The target is a diguanylate cyclase from Sphingomonadaceae: MHHRTQKTWKATEPLALHHSWPLIDIGQRLDLGWVHSPKTTLPASPSLHEQQWFADRGIGTWAYDLRHDVLEWSPAVYDVMGFPRGVVACRPASLTLYREGSRAAMERLRAHAIRHRRGFTLDVELQPVGGAVRWMRLSAMPVCESDRVVALRGLKQDISHEYA

The starting design is an 81-residue minibinder: SEEEEAEREKGSFRRYYKKLKRAVKNAKKNAKDKEEWKRFLRWLIELLGKLIKDTKEAGFYDVQEKFKEFRKESKEELAKV

Predicted structure:
């Protein structure tokens, strides 16, 4: 049987932009506002309660400031990406960890999200430094100021169990 | 423009080179023992290899050379441990 319809595409083909941000756990009522309204400025980071809720479930949160080139990862993201906690995360290093097809798809969706202010979710294959290949669910939502995307934020979760 | 985007991207690599140099200093100071320090250096050497590849593919040869020198230095440091 196929692995949860992961649409791993050729490196040059964009994935179709398909996900409003899913309600990952209906019983938990994750109303994080992942489908971004163009008129709304979303909070820059989740609350302490939300952070703990995600951490308890191994779900990492992340944010990228487009204007200052600053990438922030919660501890769970460091674990998923195979990155030492003492090393500052950055976009160039993060990109090295994506396997080629997944990287290309992610970059196309990221560019689309910035251009059109649309969030996305994508399952990607990672090759952590010195680690086994794993699958990560990447969710991204644009943060806007005056109709310009100034940041991206979202979730990263190890979903290798869905692909085993 | 494509030229402006490329310069921004190259700048991101240059900034990370500096941050990664600082991370090495912190890792050496904070490592509990030689084995933790060796594991960090092996991780670093492999990451630098990936950065060298990406800067080559992007044509950022000046910053690629900095990563190559850094990787060489890191291998020399590992050999001393």
């Amino acid at each position: 049987m196929h692995h949860r319809t992961q649409k791993t595409w050729k490196a040059t083909e964009p994935l179709a932009l398909h996900h409003s941000w899913p309600l990952i756990d209906i019983g938990q009522r994750l109303d994080l506002g992942w489908v971004h309204s163009p008129k709304t400025t979303l909070p820059a980071s989740p609350s302490l309660h939300e952070q703990q809720w995600f951490a308890d479930r191994g779900i990492g949160t992340w944010a990228y400031d487009l204007r200052h080139d600053v990438l922030e990862w919660s501890p769970a993201v460091y674990d998923v990406m195979g990155f030492p906690r003492g090393v500052v995360a950055c976009r160039p290093a993060s990109l090295t960890l994506y396997r080629e097809g997944s990287r290309a798809a992610m970059e196309r969706l990221r560019a689309h999200a910035i251009r059109h202010r649309r969030g996305f979710t994508l399952d990607v294959e990672l090759q952590p430094v010195g680690g086994a290949v794993r699958w990560m669910r990447l969710s991204a939502m644009p943060v806007c100021e005056s109709d310009r995307v100034v940041a991206l934020r979202g979730l990263k979760q190890d979903i290798s169990h869905e692909y085993a | 423009s494509e030229e402006e985007e490329a310069e921004r991207e190259k700048g991101s690599f240059r900034r990370y080179y500096k941050k990664l140099k600082r991370a090495v200093k912190n890792a050496k100071k904070n490592a509990k023992d030689k084995e933790e320090w060796k594991r960090f250096l092996r991780w670093l050497i492999e990451l630098l290899g990936k950065l060298i590849k990406d800067t080559k593919e992007a044509g950022f040869y000046d910053v690629q050379e900095k990563f190559k020198e850094f990787r060489k230095e890191s291998k020399e440091e590992l050999a001393k441990v």

Two binder helices lie against a mostly nonpolar patch formed by the target's Phe83, Pro84, Val87, Pro92 and Val129, with its charged Asp69 and Arg103 also in reach. All structures and binding effects described here are computed predictions, not experimental measurements.

## Mutant 1: Arg22

Problem: The binder's Arg22, on helix 1, makes no stable contact with the target. What does Arg22 to Glu do?

Solution: It is expected to enhance affinity, and this mutant becomes the baseline. Glu22 also stays clear of the target, while the binder's Phe40 loses contact with target Val87. The contacts do not explain the gain.

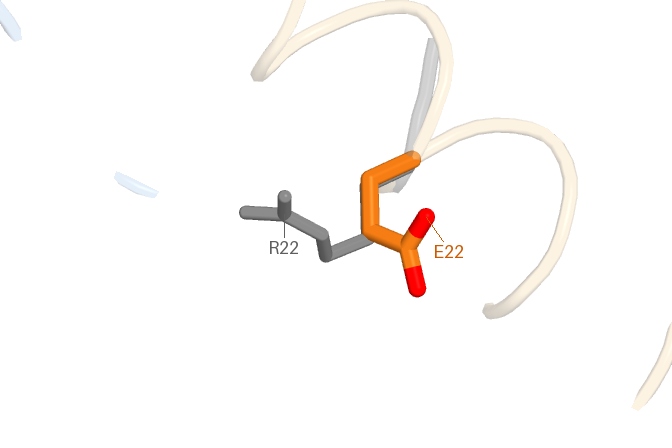
Arg22 to Glu, with the old side chain gray and the new one orange; target residues, blue in these close-ups, are too distant to appear here. Only one of the repeated predictions is pictured each time, with dashes for its possible hydrogen bonds; the description keeps to bonds found in a majority of the models.

## Mutant 2: Lys19 and Asp54

Problem: The binder's Lys19 grazes target Val88, and its Asp54, on helix 2, forms a salt bridge with target Arg103. How do Lys19 to Phe and Asp54 to Ser fare together?

Solution: The pair is expected to reduce affinity and is dropped. Phe19 rests against Val88, but Ser54 only brushes target Thr96, and the binder's Ala23 and Leu51 lose their packing. The missing salt bridge is a plausible cause, though either mutation could contribute.

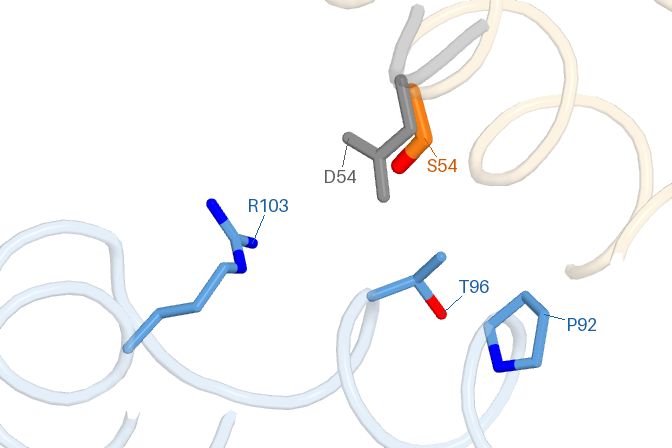
Asp54 to Ser, with target Pro92, Thr96 and Arg103.

## Mutant 3: Lys19 and Asp54

Problem: At the same positions, facing target Val88 and Arg103, what about Lys19 to Val with Asp54 to Asn?

Solution: Predicted affinity falls, so the baseline stands. Val19 contacts Val88, while Asn54 skims target Leu95, Thr96 and Arg103. The binder's Glu57 now pairs with Arg103 but sits near the like-charged target Glu100. Asparagine keeps aspartate's size without its charge, suggesting that charge matters, although Val19 complicates the comparison.

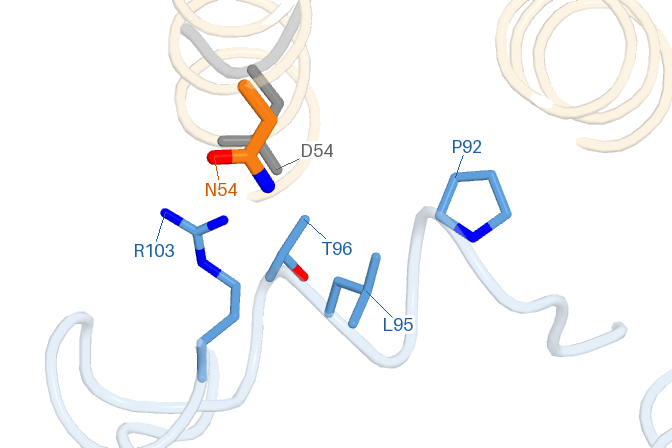
Asp54 to Asn, with target Pro92, Leu95, Thr96 and Arg103.

## Mutant 4: Trp37 and Arg42

Problem: Neither Trp37 nor Arg42, on binder helix 2, consistently touches the target. Do Trp37 to Tyr and Arg42 to Lys matter?

Solution: Affinity is expected to stay about the same, and neither is kept. The binder's Phe40 regains target Val87, but both new side chains remain off the interface, probably why these conservative swaps are tolerated.

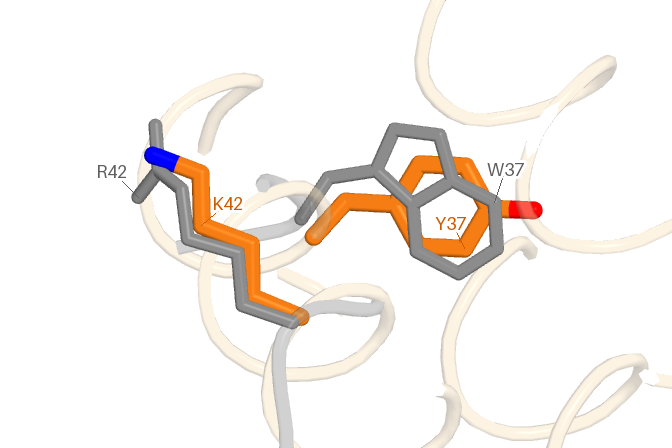
Trp37 to Tyr and Arg42 to Lys, with no target residue nearby.

## Mutant 5: Asp54

Problem: Asp54 to Lys reverses the binder's charge opposite its salt-bridge partner, target Arg103. What follows?

Solution: The reversal is expected to reduce affinity, so Asp54 stays. Lys54 lies against target Thr96 and pairs with target Glu100, but it also puts positive charge beside Arg103. The new salt bridge apparently cannot make up for turning an attraction into a repulsion.

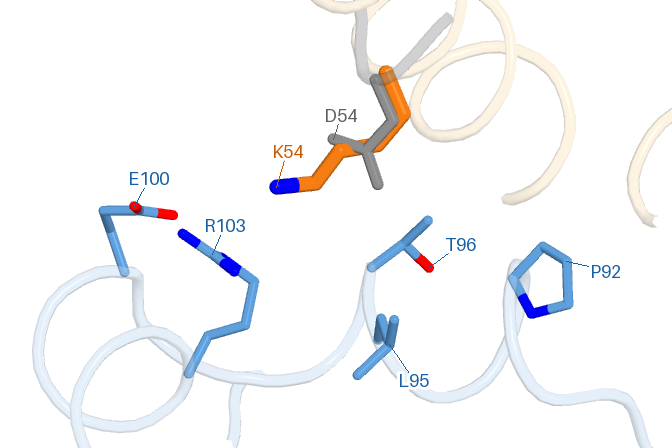
Asp54 to Lys, with target Thr96, Glu100 and Arg103.

## Mutant 6: Glu46

Problem: Glu46, on binder helix 2, leans on target Val129 and hydrogen-bonds to the backbone of target Gly130. How does Glu46 to Phe compare?

Solution: A large drop in affinity is predicted, and the mutation is discarded. Phe46 still touches Val129 but cannot form the hydrogen bond. The binder's Lys50 leaves Val129 and bonds to the backbone of target Thr96. The bulky ring may disturb its neighbours' packing, though the contacts only partly explain so large a loss.

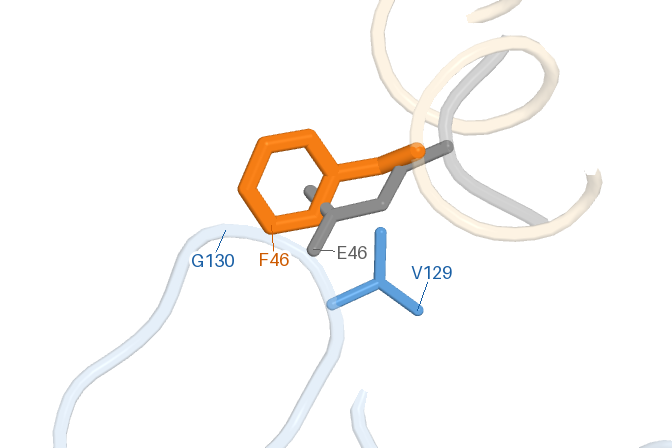
Glu46 to Phe, with target Val129 and Gly130.

## Mutant 7: Trp43

Problem: Trp43, on binder helix 2, nestles among target Phe83, Pro84, Val87 and Val129. What is the effect of Trp43 to Phe?

Solution: Expected affinity barely moves, and the baseline keeps tryptophan. Phe43 reaches the same residues, with some reshuffling of other contacts around target Val87 and Val88. A smaller aromatic ring seems sufficient to cover this hydrophobic patch.

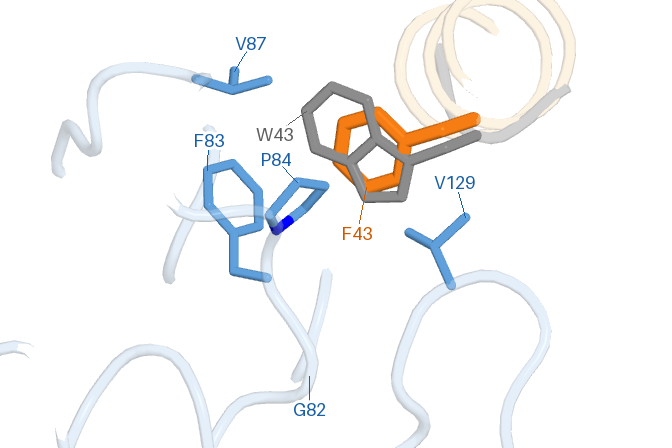
Trp43 to Phe, with target Phe83, Pro84, Val87 and Val129.

## Mutant 8: Trp43

Problem: In that same nonpolar cluster, what does the binder mutation Trp43 to Val do?

Solution: It is expected to reduce affinity sharply and is set aside. The binder can no longer be placed reliably on the target. Valine is hydrophobic, but probably too short to span the surface that an aromatic ring covers.

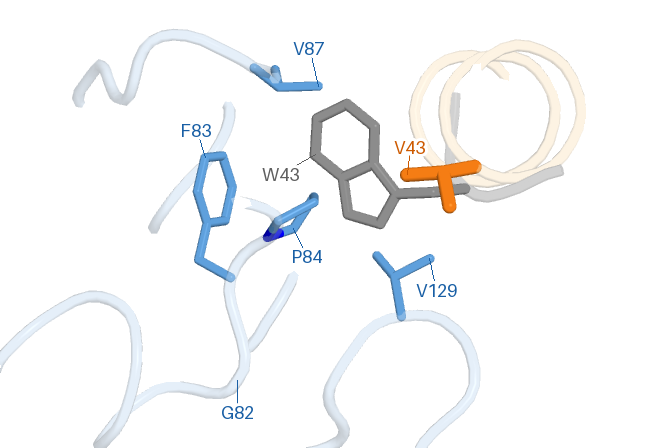
Trp43 to Val, with target Phe83, Pro84, Val87 and Val129.

## Mutant 9: Lys50

Problem: Lys50, on binder helix 2, lies against target Thr96 and Val129. Does Lys50 to Arg change anything?

Solution: Arginine is expected to enhance affinity and joins the baseline. It keeps both contacts and adds hydrogen bonds to the target backbone at Thr96 and Gln127, while the binder's Glu46 loses its bond to Gly130. The guanidinium group can donate hydrogen bonds in several directions, which likely accounts for the gain.

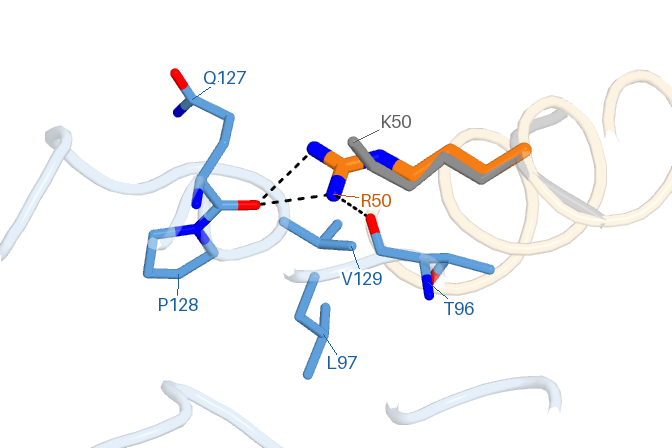
Lys50 to Arg, with target Thr96, Gln127 and Val129.

## Mutant 10: Leu51 and Ala58

Problem: On binder helix 2, Leu51 contacts target Pro92 and Thr96, while Ala58 has no regular partner. What comes of Leu51 to Pro with Ala58 to Lys?

Solution: Predicted affinity drops steeply, and neither is retained. No dependable bound arrangement emerges. Proline removes leucine's packing surface and can kink a helix, making it the likelier culprit, but it is not tested alone.

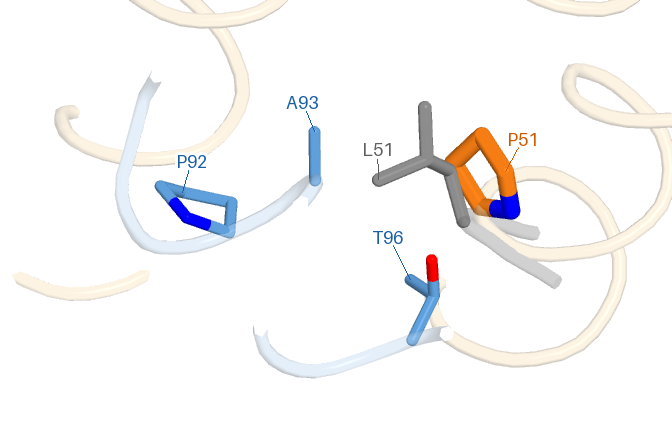
Leu51 to Pro, with target Pro92, Ala93 and Thr96.

## Mutant 11: Arg14

Problem: Arg14, on binder helix 1, has no lasting target contact. What happens with Arg14 to Lys?

Solution: The swap is expected to leave affinity essentially unchanged and is not adopted. Lys14 keeps the charge and likewise stays off the target, so the interface presumably feels little difference.

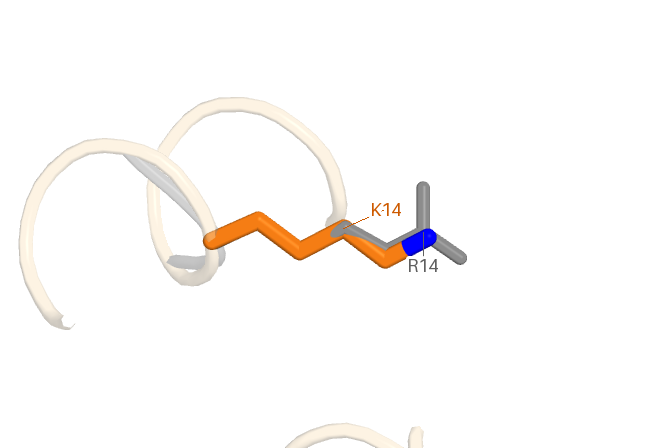
Arg14 to Lys, with no target residue nearby.

## Mutant 12: Glu9 and Phe13

Problem: On binder helix 1, Glu9 makes no stable target contact and Phe13 sits against target Pro92. How do Glu9 to Ile and Phe13 to Arg perform?

Solution: Together they are expected to reduce affinity greatly, so the baseline holds. Ile9 finds no partner, and Arg13 still touches Pro92. Despite contacts gained on helix 2, the binder's Ser12 and Leu51 lose Pro92, and its Arg15 stops packing against target Asp69. A flexible, charged side chain may be a poor substitute for a flat ring against proline.

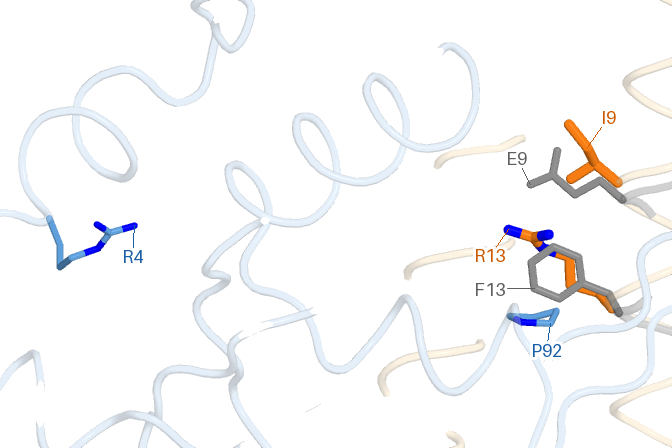
Phe13 to Arg and Glu9 to Ile, with target Arg4 and Pro92.

## Mutant 13: Phe13 and Leu20

Problem: The binder's Phe13 contacts target Pro92, and its Leu20 just reaches target Val87. What if Phe13 to Arg comes with Leu20 to Phe?

Solution: Modelled affinity is far lower, and both are dropped. The binder shifts, and neither new residue holds a target contact. Its Ser12 and Leu51 lose Pro92, and its Tyr16 loses a hydrogen bond to target Val88. Arg13, shared with the previous mutant, is the main suspect, although neither mutant isolates it.

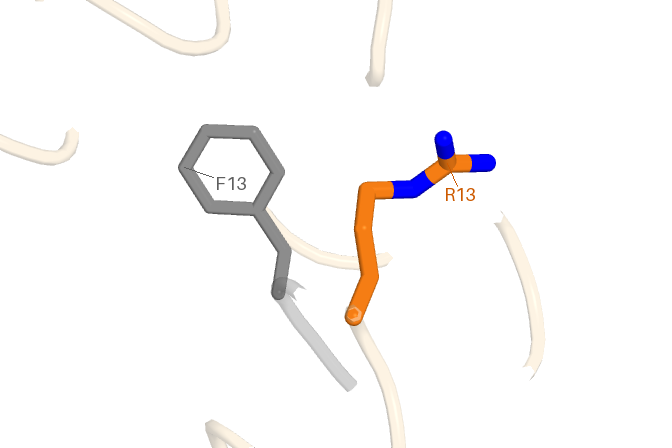
Phe13 to Arg, with the old binder overlaid on the new pose and no target residue close enough to draw.

## Mutant 14: Arg8 and Tyr16

Problem: On binder helix 1, Arg8 has no steady partner, while Tyr16 contacts target Cys90 and Ala93 and hydrogen-bonds to the backbone of Val88. What do Arg8 to Phe and Tyr16 to Ala do?

Solution: The pair is expected to enhance affinity, and both enter the baseline. Phe8 rests on target Asp69. Ala16 gives up the hydrogen bond but fits against target Cys90 and Pro92, and the binder's Trp43 bonds to the backbone of target Gly82. The smaller residue may let the helices settle while the new ring extends the interface, but their contributions cannot be separated.

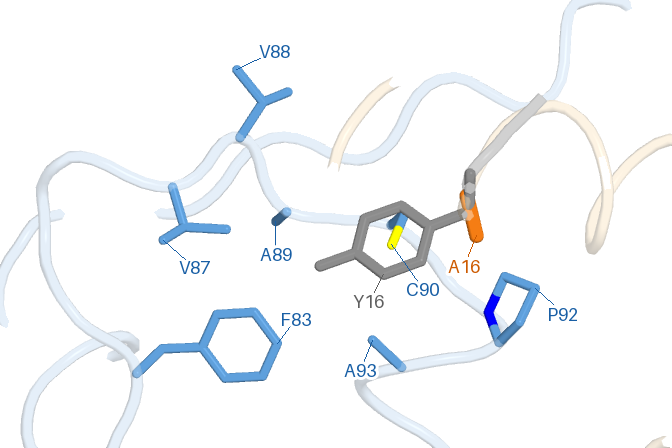
Tyr16 to Ala, with target Val88, Cys90, Pro92 and Ala93.

## Mutant 15: Asp54

Problem: Asp54 to Glu lengthens the binder side chain paired with target Arg103. Does the length matter?

Solution: No appreciable change in affinity is expected, and Asp54 remains. Glu54 preserves the salt bridge and adds contact with target Thr96. Alongside the serine, asparagine and lysine mutants, this suggests that negative charge counts for more than length.

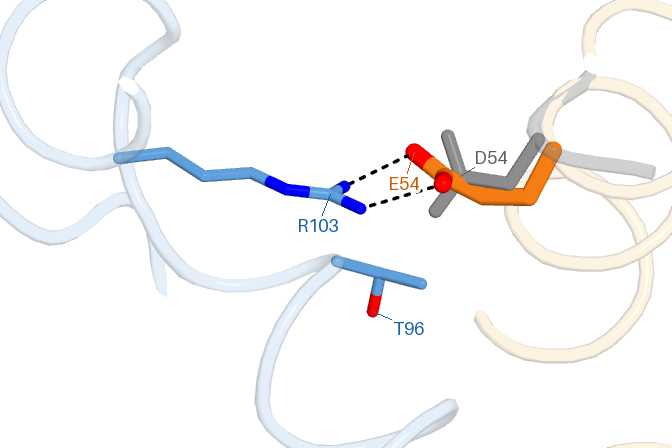
Asp54 to Glu, with target Thr96 and Arg103.

## Mutant 16: Glu46

Problem: The binder's Glu46 now touches only target Val129. How does Glu46 to Pro fare?

Solution: Predicted affinity holds roughly level, and the baseline is unchanged. Pro46 maintains the Val129 contact. Its compact ring may fit where phenylalanine's does not, though the contacts do not show why the helix tolerates proline here.

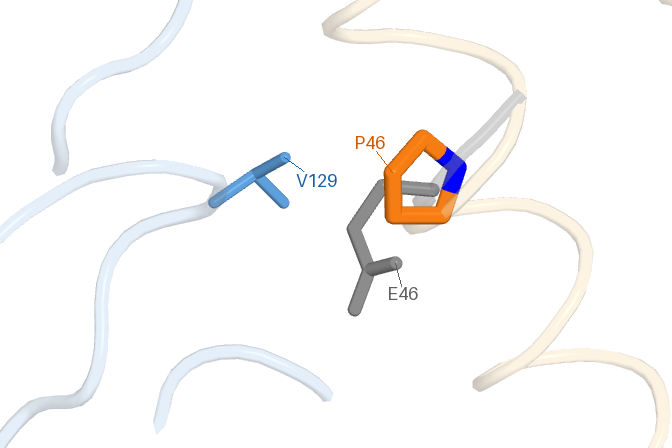
Glu46 to Pro, with target Val129.

## What this target wants

The best design is mutant 14, which carries Arg8 to Phe, Tyr16 to Ala, Arg22 to Glu and Lys50 to Arg. Together these are expected to enhance affinity greatly over the start, and the interface is modelled with confidence.

Its sequence is: SEEEEAEFEKGSFRRAYKKLKEAVKNAKKNAKDKEEWKRFLRWLIELLGRLIKDTKEAGFYDVQEKFKEFRKESKEELAKV

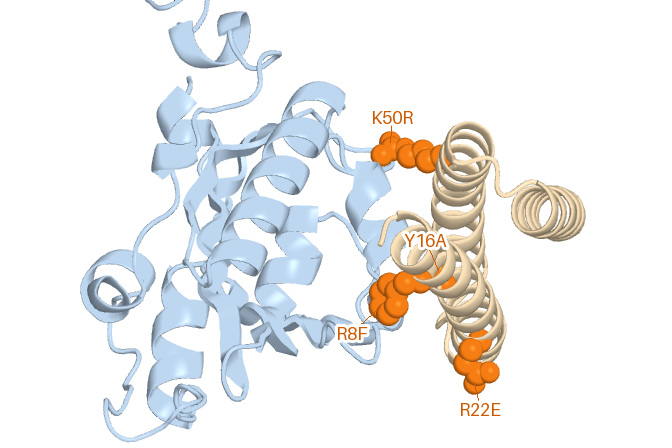
The final complex, with the target pale blue, the binder pale orange and the side chains that differ from the start as orange spheres.

On binder helix 2, the predictions favor an aromatic ring at position 43 against target Phe83, Pro84, Val87 and Val129, arginine at 50 to reach the target backbone, and either acidic residue at 54 opposite target Arg103. The binder's Leu47 and Leu51 supply the nonpolar packing between them.

On helix 1, they favor keeping Phe13 against target Pro92 and combining Phe8 with a small Ala16, though this evidence comes from paired mutations. The binder's Ser12 and Arg15 provide polar partners for target Asp69, and Glu22 is preferred without an evident contact.

The predictions argue against valine at binder position 43, phenylalanine at 46 and a positive charge at 54. Less certainly, they also disfavor a neutral residue at 54, arginine at 13 and proline at 51.